The target is dihydrofolate reductase from Sciscionella, an enzyme that reduces dihydrofolate to tetrahydrofolate. The site is a cleft with a strand at its floor and helices and loops for walls.

Target sequence: MTEIGLVAAVAENGVLGDRGGMPWKLPGDLARFKRFTLGHPIIMGRRTFESIGRPLPGRRNLVLSMGSGDPRVEWFSSLDQAVAAAGPGRAFVIGGATVYRAALPFADLVHLTRVHASPEGDTVWEPDLSAFTLAESTRYTEDEIPCTVELYRR

Starting nanobody: EVQLLESGGGLVQPGGSLRLSCAASGRTSNIYSLAWFRQAPGKERELVSEITDDGRTYYADSVKGRFTISRDNSKNTLYLQMNSLKPEDTAVYYCNALVANGYVFRNYWGQGTLVTVSS

All structures and binding outcomes here are computed predictions, not measurements. Numbering runs sequentially along each chain, without an antibody scheme.

The nanobody's CDR3 reaches into the cleft, setting Y103 against target V7, A8 and A9, and F105 against target F33, I52 and L56. At the rim, binder E50 pairs with target R54, and binder D53 with target K34. Every substitution is made in the parent, meaning the best nanobody so far.

## Mutant 1

Y to F at position 32, T to S at 52 and R to N at 106 are together predicted to be strongly unfavorable. In the parent, Y32 hydrogen-bonds to target R59, while binder T52 and R106 make little or no contact. Losing the tyrosine hydroxyl is a plausible cause, but the mutant cannot be placed reliably, and the substitutions are not separated.

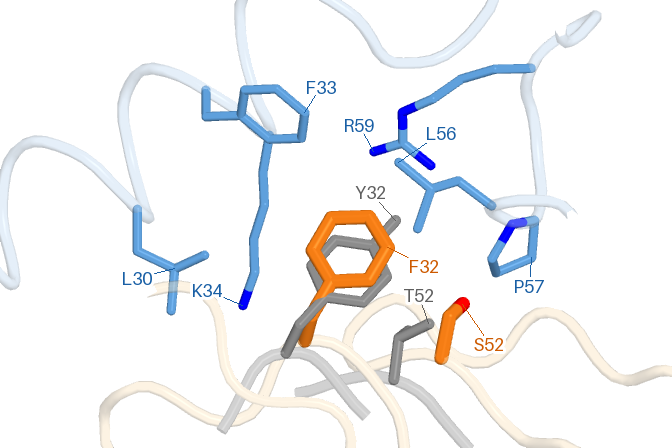
Y to F at 32 and T to S at 52, with old side chains gray, new ones orange, and target residues including K34, P57 and R59 blue. Each close-up shows one of several predicted models, with close polar atoms joined by dashes; some don't hold up in repeat predictions, and the text doesn't count them.

## Mutant 2

With V to F at position 104, predicted binding trails far behind the parent's. This CDR3 valine rests against target M22, and the mutant finds no convincing fit. A phenyl ring may be too bulky beside that loop.

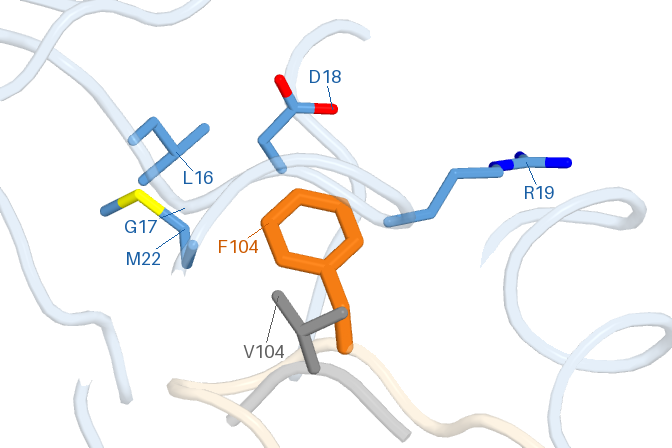
V to F at 104, near target L16, G17 and M22.

## Mutant 3

Should N to Y be made at position 107, recognition is expected to deteriorate sharply. N107, in CDR3, hydrogen-bonds to target R54 and the backbone of target S51 and I52. Tyrosine probably cannot reproduce the compact amide's geometry, and no dependable complex emerges.

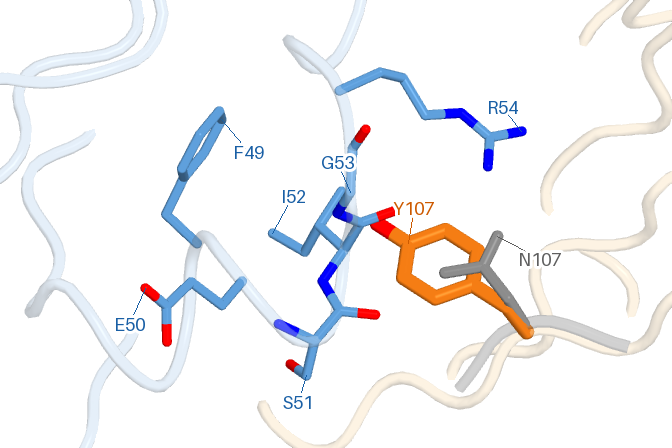
N to Y at 107, laid onto the parent's pose beside target S51, I52 and R54.

## Mutant 4

For D to N at position 53 with V to I at 104, the computed verdict is strongly unfavorable. Asparagine removes the CDR2 charge that pairs with target K34, while isoleucine adds bulk beside target M22. With the mutant's placement uncertain, either could be responsible.

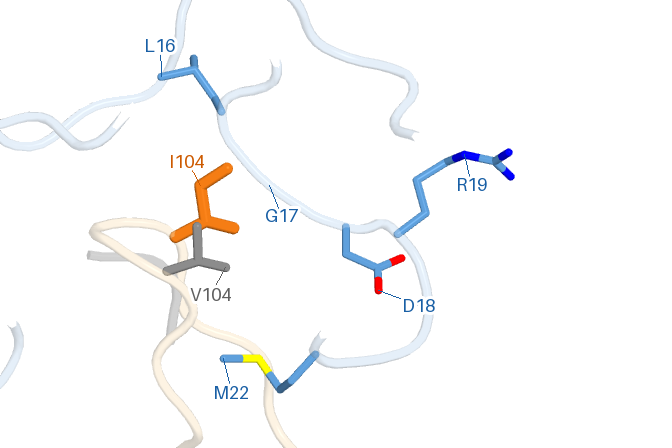
V to I at 104, near target L16, G17 and M22.

## Mutant 5

Modelling D to Y at position 53 places it far below the parent. No reliable structure shows where the ring goes, but tyrosine cannot keep the salt bridge to target K34. This lone substitution suggests that the lysine needs an acidic partner, though bulk may also matter.

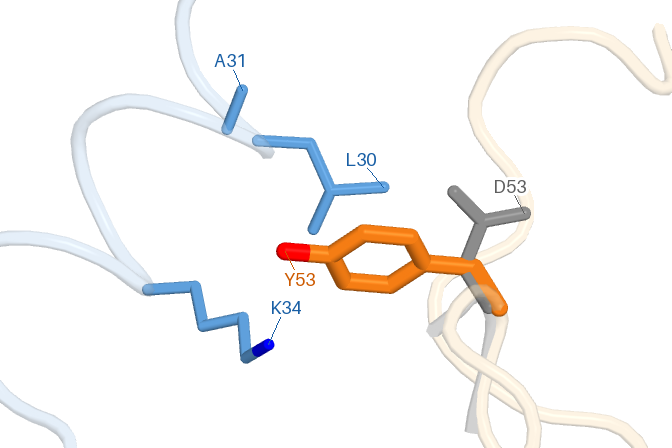
D to Y at 53, beside target L30, A31 and K34.

## Mutant 6

Next to the parent, the mutant with N to T at position 30 and A to L at 100 is predicted to bind far better. In CDR3, A100 only grazes target L30, whereas leucine settles against both L30 and F33. In CDR1, threonine turns a glancing approach to target K25 into a steady contact. Binder R27 also gains a hydrogen bond to the target P23 backbone, and binder Y103 to target R32.

Covering the hydrophobic helix face is an attractive explanation, although neither substitution is tested alone. Both are carried forward.

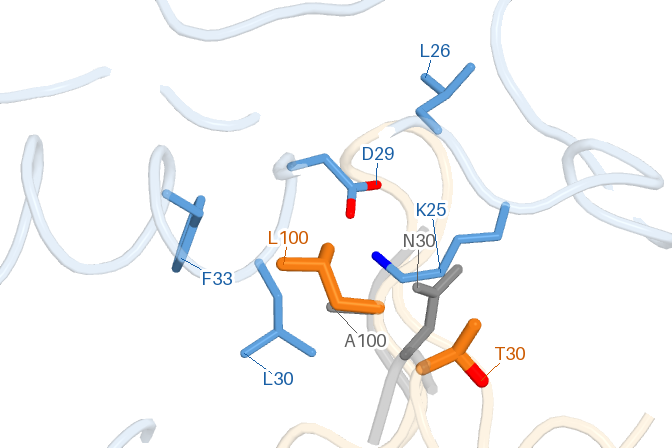
N to T at 30 and A to L at 100, with target K25, L30 and F33.

## Mutant 7

T to S at position 30, G to Y at 102 and F to M at 105 are predicted to be highly unfavorable. The parent's G102 lies close enough to hydrogen-bond to target D29 through its backbone, so a ring may not fit. The other substitutions trim side chains that meet target K25 and the F33 patch. Without a settled pose, the cause remains open.

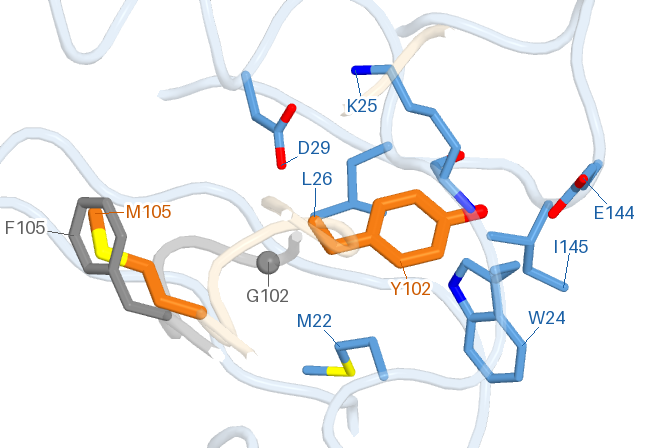
G to Y at 102 and F to M at 105, overlaid on the parent's pose near target M22, W24 and D29.

## Mutant 8

With V to I at position 104 alone, predicted binding resembles the parent's. Valine now lies against target G17; isoleucine just brushes target L16 and G21, and binder R27 loses its bond to target P23. The parent is retained. This tolerance points toward position 53 as the trouble in mutant 4, although the backgrounds differ.

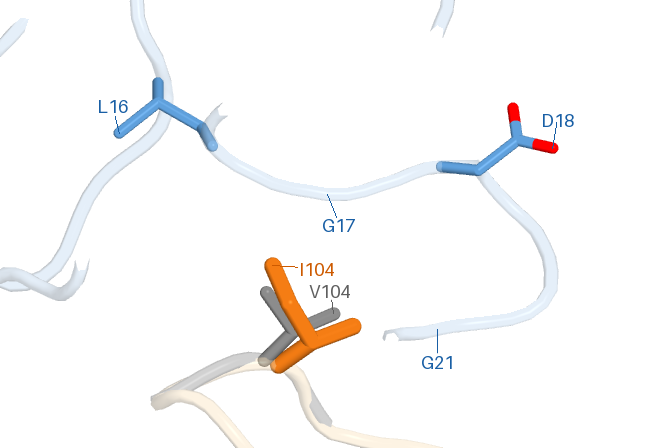
V to I at 104, beside target L16, G17 and G21.

## Mutant 9

If E to R at position 50 and R to H at 106 are made, recognition is predicted to worsen greatly. The parent's E50 forms a salt bridge with target R54, and its R106 now hydrogen-bonds to the target G20 backbone. The mutant has no trustworthy pose. Facing arginine with arginine is probably costly, and histidine may also fall short of G20.

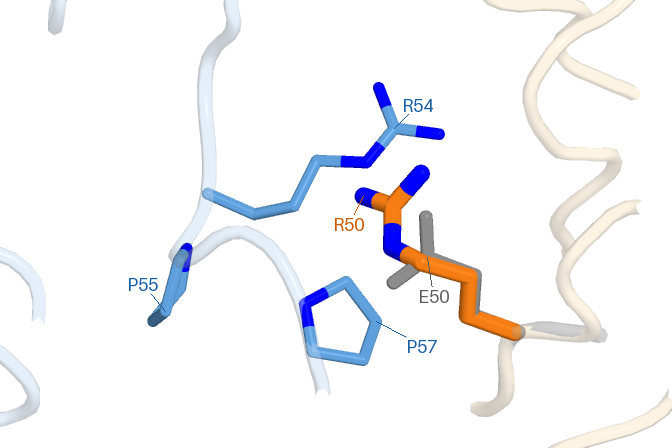
E to R at 50, laid onto the parent's pose near target R54, P55 and P57.

## Mutant 10

For T to E at position 52, the prediction is favorable. Threonine leans on target P57, whereas glutamate forms a salt bridge with target K34, as binder D54 now does too. Binder S29 and D53 gain contacts with target K25 and L30, respectively. Some contacts go, including binder Y32 with target L56 and binder L47 with target R54, but better charge pairing seems to outweigh them. This mutant becomes the parent.

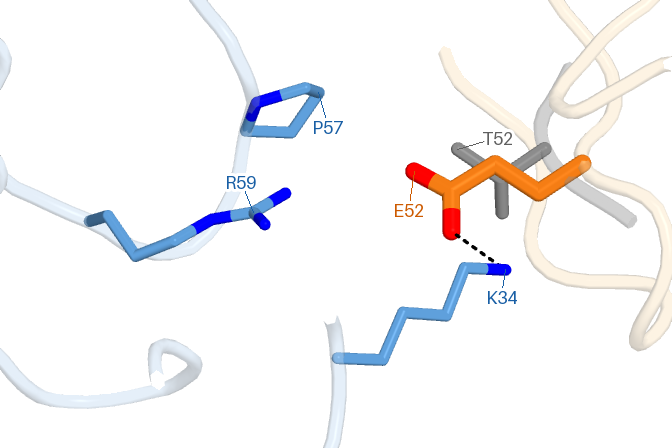
T to E at 52, with target K34, P57 and R59.

## Mutant 11

Modelling I to M at position 31, L to Y at 100 and F to L at 105 puts the mutant far below the parent. Position 31 stays peripheral, L105 keeps the phenylalanine's hydrophobic partners, and Y100 adds hydrogen bonding to target D29. However, binder G102 loses its bond to D29, and binder N101 its bond to target W24. Tyrosine may displace the CDR3 tip, but with other contacts gained, the size of the drop is not readily explained.

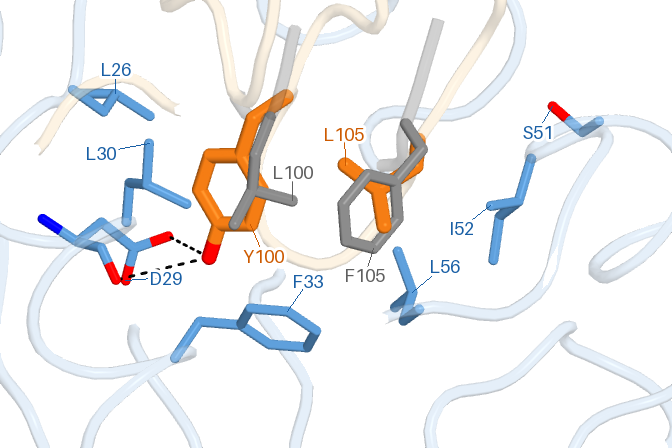
L to Y at 100 and F to L at 105, with target D29, F33 and I52.

## Mutant 12

Compared with the parent, the mutant with D to G at position 53, L to T at 100 and F to W at 105 is predicted to bind worse. Tryptophan keeps the hydrophobic contacts and adds target S51, but threonine no longer reaches target F33. The salt bridges from binder positions 52, 53 and 54 to target K34 all disappear, and binder R27 approaches the like-charged target K25. Poorer electrostatics and poorer packing may both contribute.

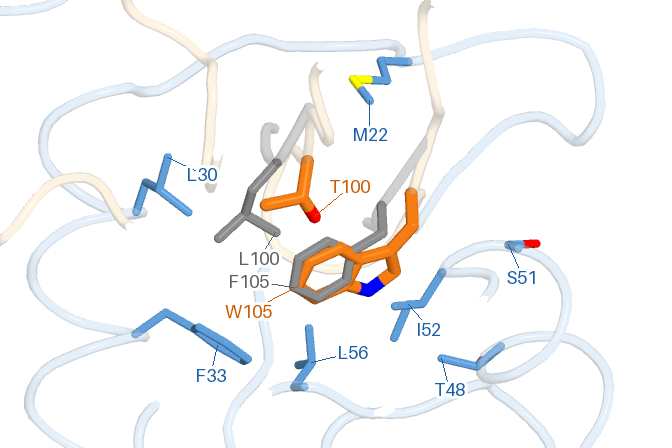
L to T at 100 and F to W at 105, with target L30, F33 and S51.

## Mutant 13

Y to V at position 32, E to I at 52 and R to D at 56 are computed to be very unfavorable. Valine gives up the tyrosine's hydrogen bond to target R59 and its packing with F33 and K34. Isoleucine lies against target P57, and binder positions 52 and 54 lose their salt bridges to K34. Aspartate removes a positive charge near that lysine but finds no steady partner, so any relief is apparently overwhelmed.

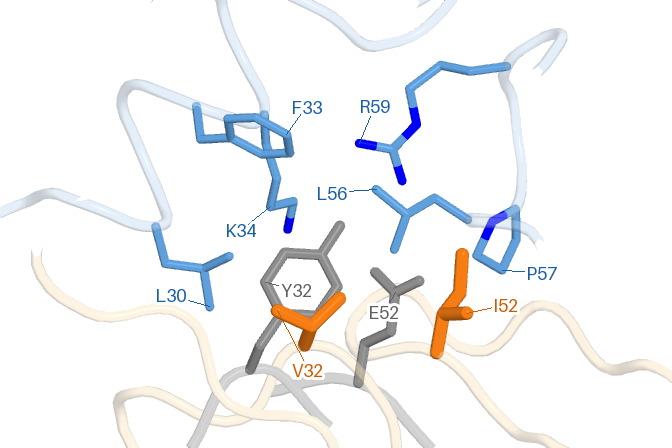
Y to V at 32 and E to I at 52, with target K34, P57 and R59.

## Mutant 14

With D to N at position 53, R to D at 56 and V to I at 104, predicted binding surpasses the parent's. Where R56 holds a like charge near target K34, D56 forms a salt bridge. Binder N53 loses its own bridge but stays against target L30, and binder I104 contacts target G21 in place of G17.

Mutant 4 shares the substitutions at 53 and 104. The likely difference is that binder E52, D54 and D56 now serve K34, making the charge at 53 dispensable. The charge reversal plausibly drives the gain, though it is not isolated. All three substitutions are kept.

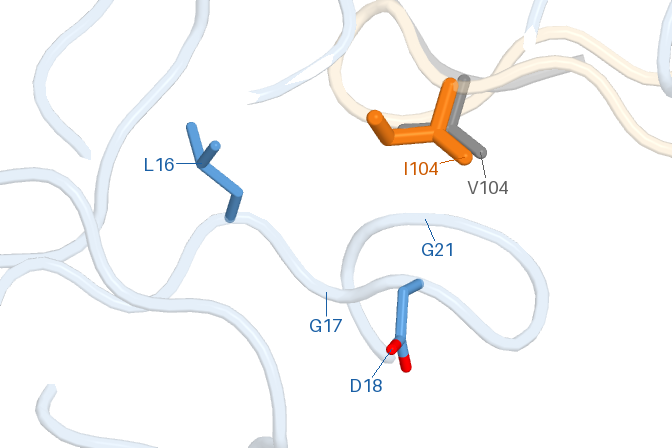
V to I at 104, with target L16, G17 and G21.

## Mutant 15

Should S to N at position 29, L to H at 98 and N to W at 101 be made, recognition is expected to fall steeply. In the parent, S29 meets target K25, L98 lies against target I52 and R54, and N101 hydrogen-bonds to the backbone of target M22 and W24. Histidine may be too polar and tryptophan too large, but the mutant's pose is too uncertain to tell.

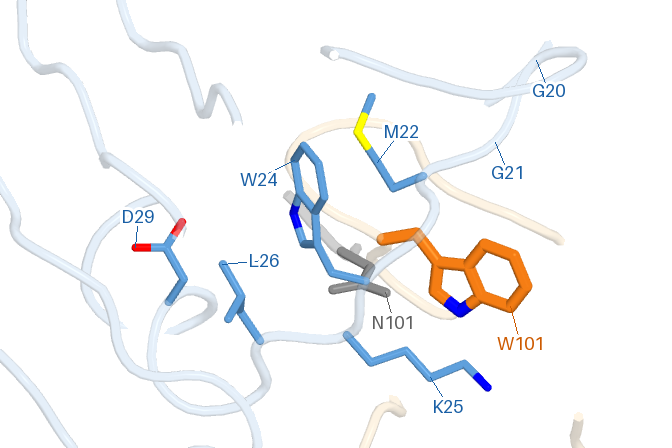
N to W at 101, near target M22, W24 and K25.

## What the target wants

The best design is mutant 14, predicted to bind far better than the start, with a confidently modelled interface. It carries T30, E52, N53, D56, L100 and I104.

Final sequence: EVQLLESGGGLVQPGGSLRLSCAASGRTSTIYSLAWFRQAPGKERELVSEIENDGDTYYADSVKGRFTISRDNSKNTLYLQMNSLKPEDTAVYYCNALVLNGYIFRNYWGQGTLVTVSS

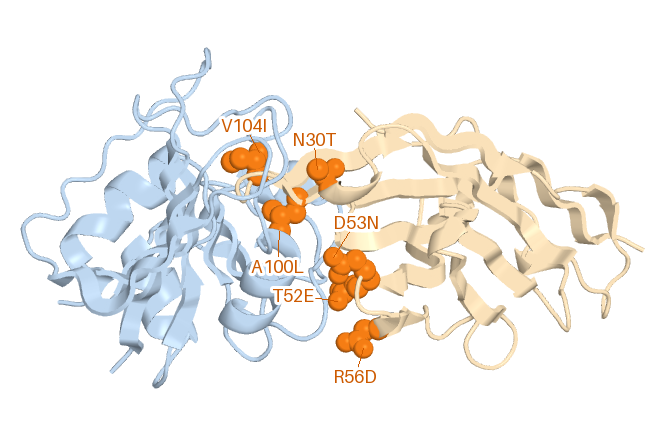
The final complex, with the target pale blue, the binder pale orange and side chains that differ from the start as orange spheres.

The predictions favor a hydrophobic CDR3 in the cleft: Y103 on the floor, L100 against target L30 and F33, and L98 and F105 around target I52. They also favor keeping binder N101, G102 and N107, compact residues that supply close hydrogen bonds.

At the rim, the preference is for acids: binder E50 facing target R54, and binder E52, D54 and D56 around target K34. Position 53 can apparently be neutral once those neighbors take over. In CDR1, the favored designs keep Y32 for target R59 and T30 against target K25.

The predictions argue most directly against aromatic rings at binder positions 53, 104 and 107, with valine or isoleucine acceptable at 104. Combined substitutions also caution against crowding the CDR3 tip, leaving target K34 without an acid, or aiming positive charge at target K34 and R54.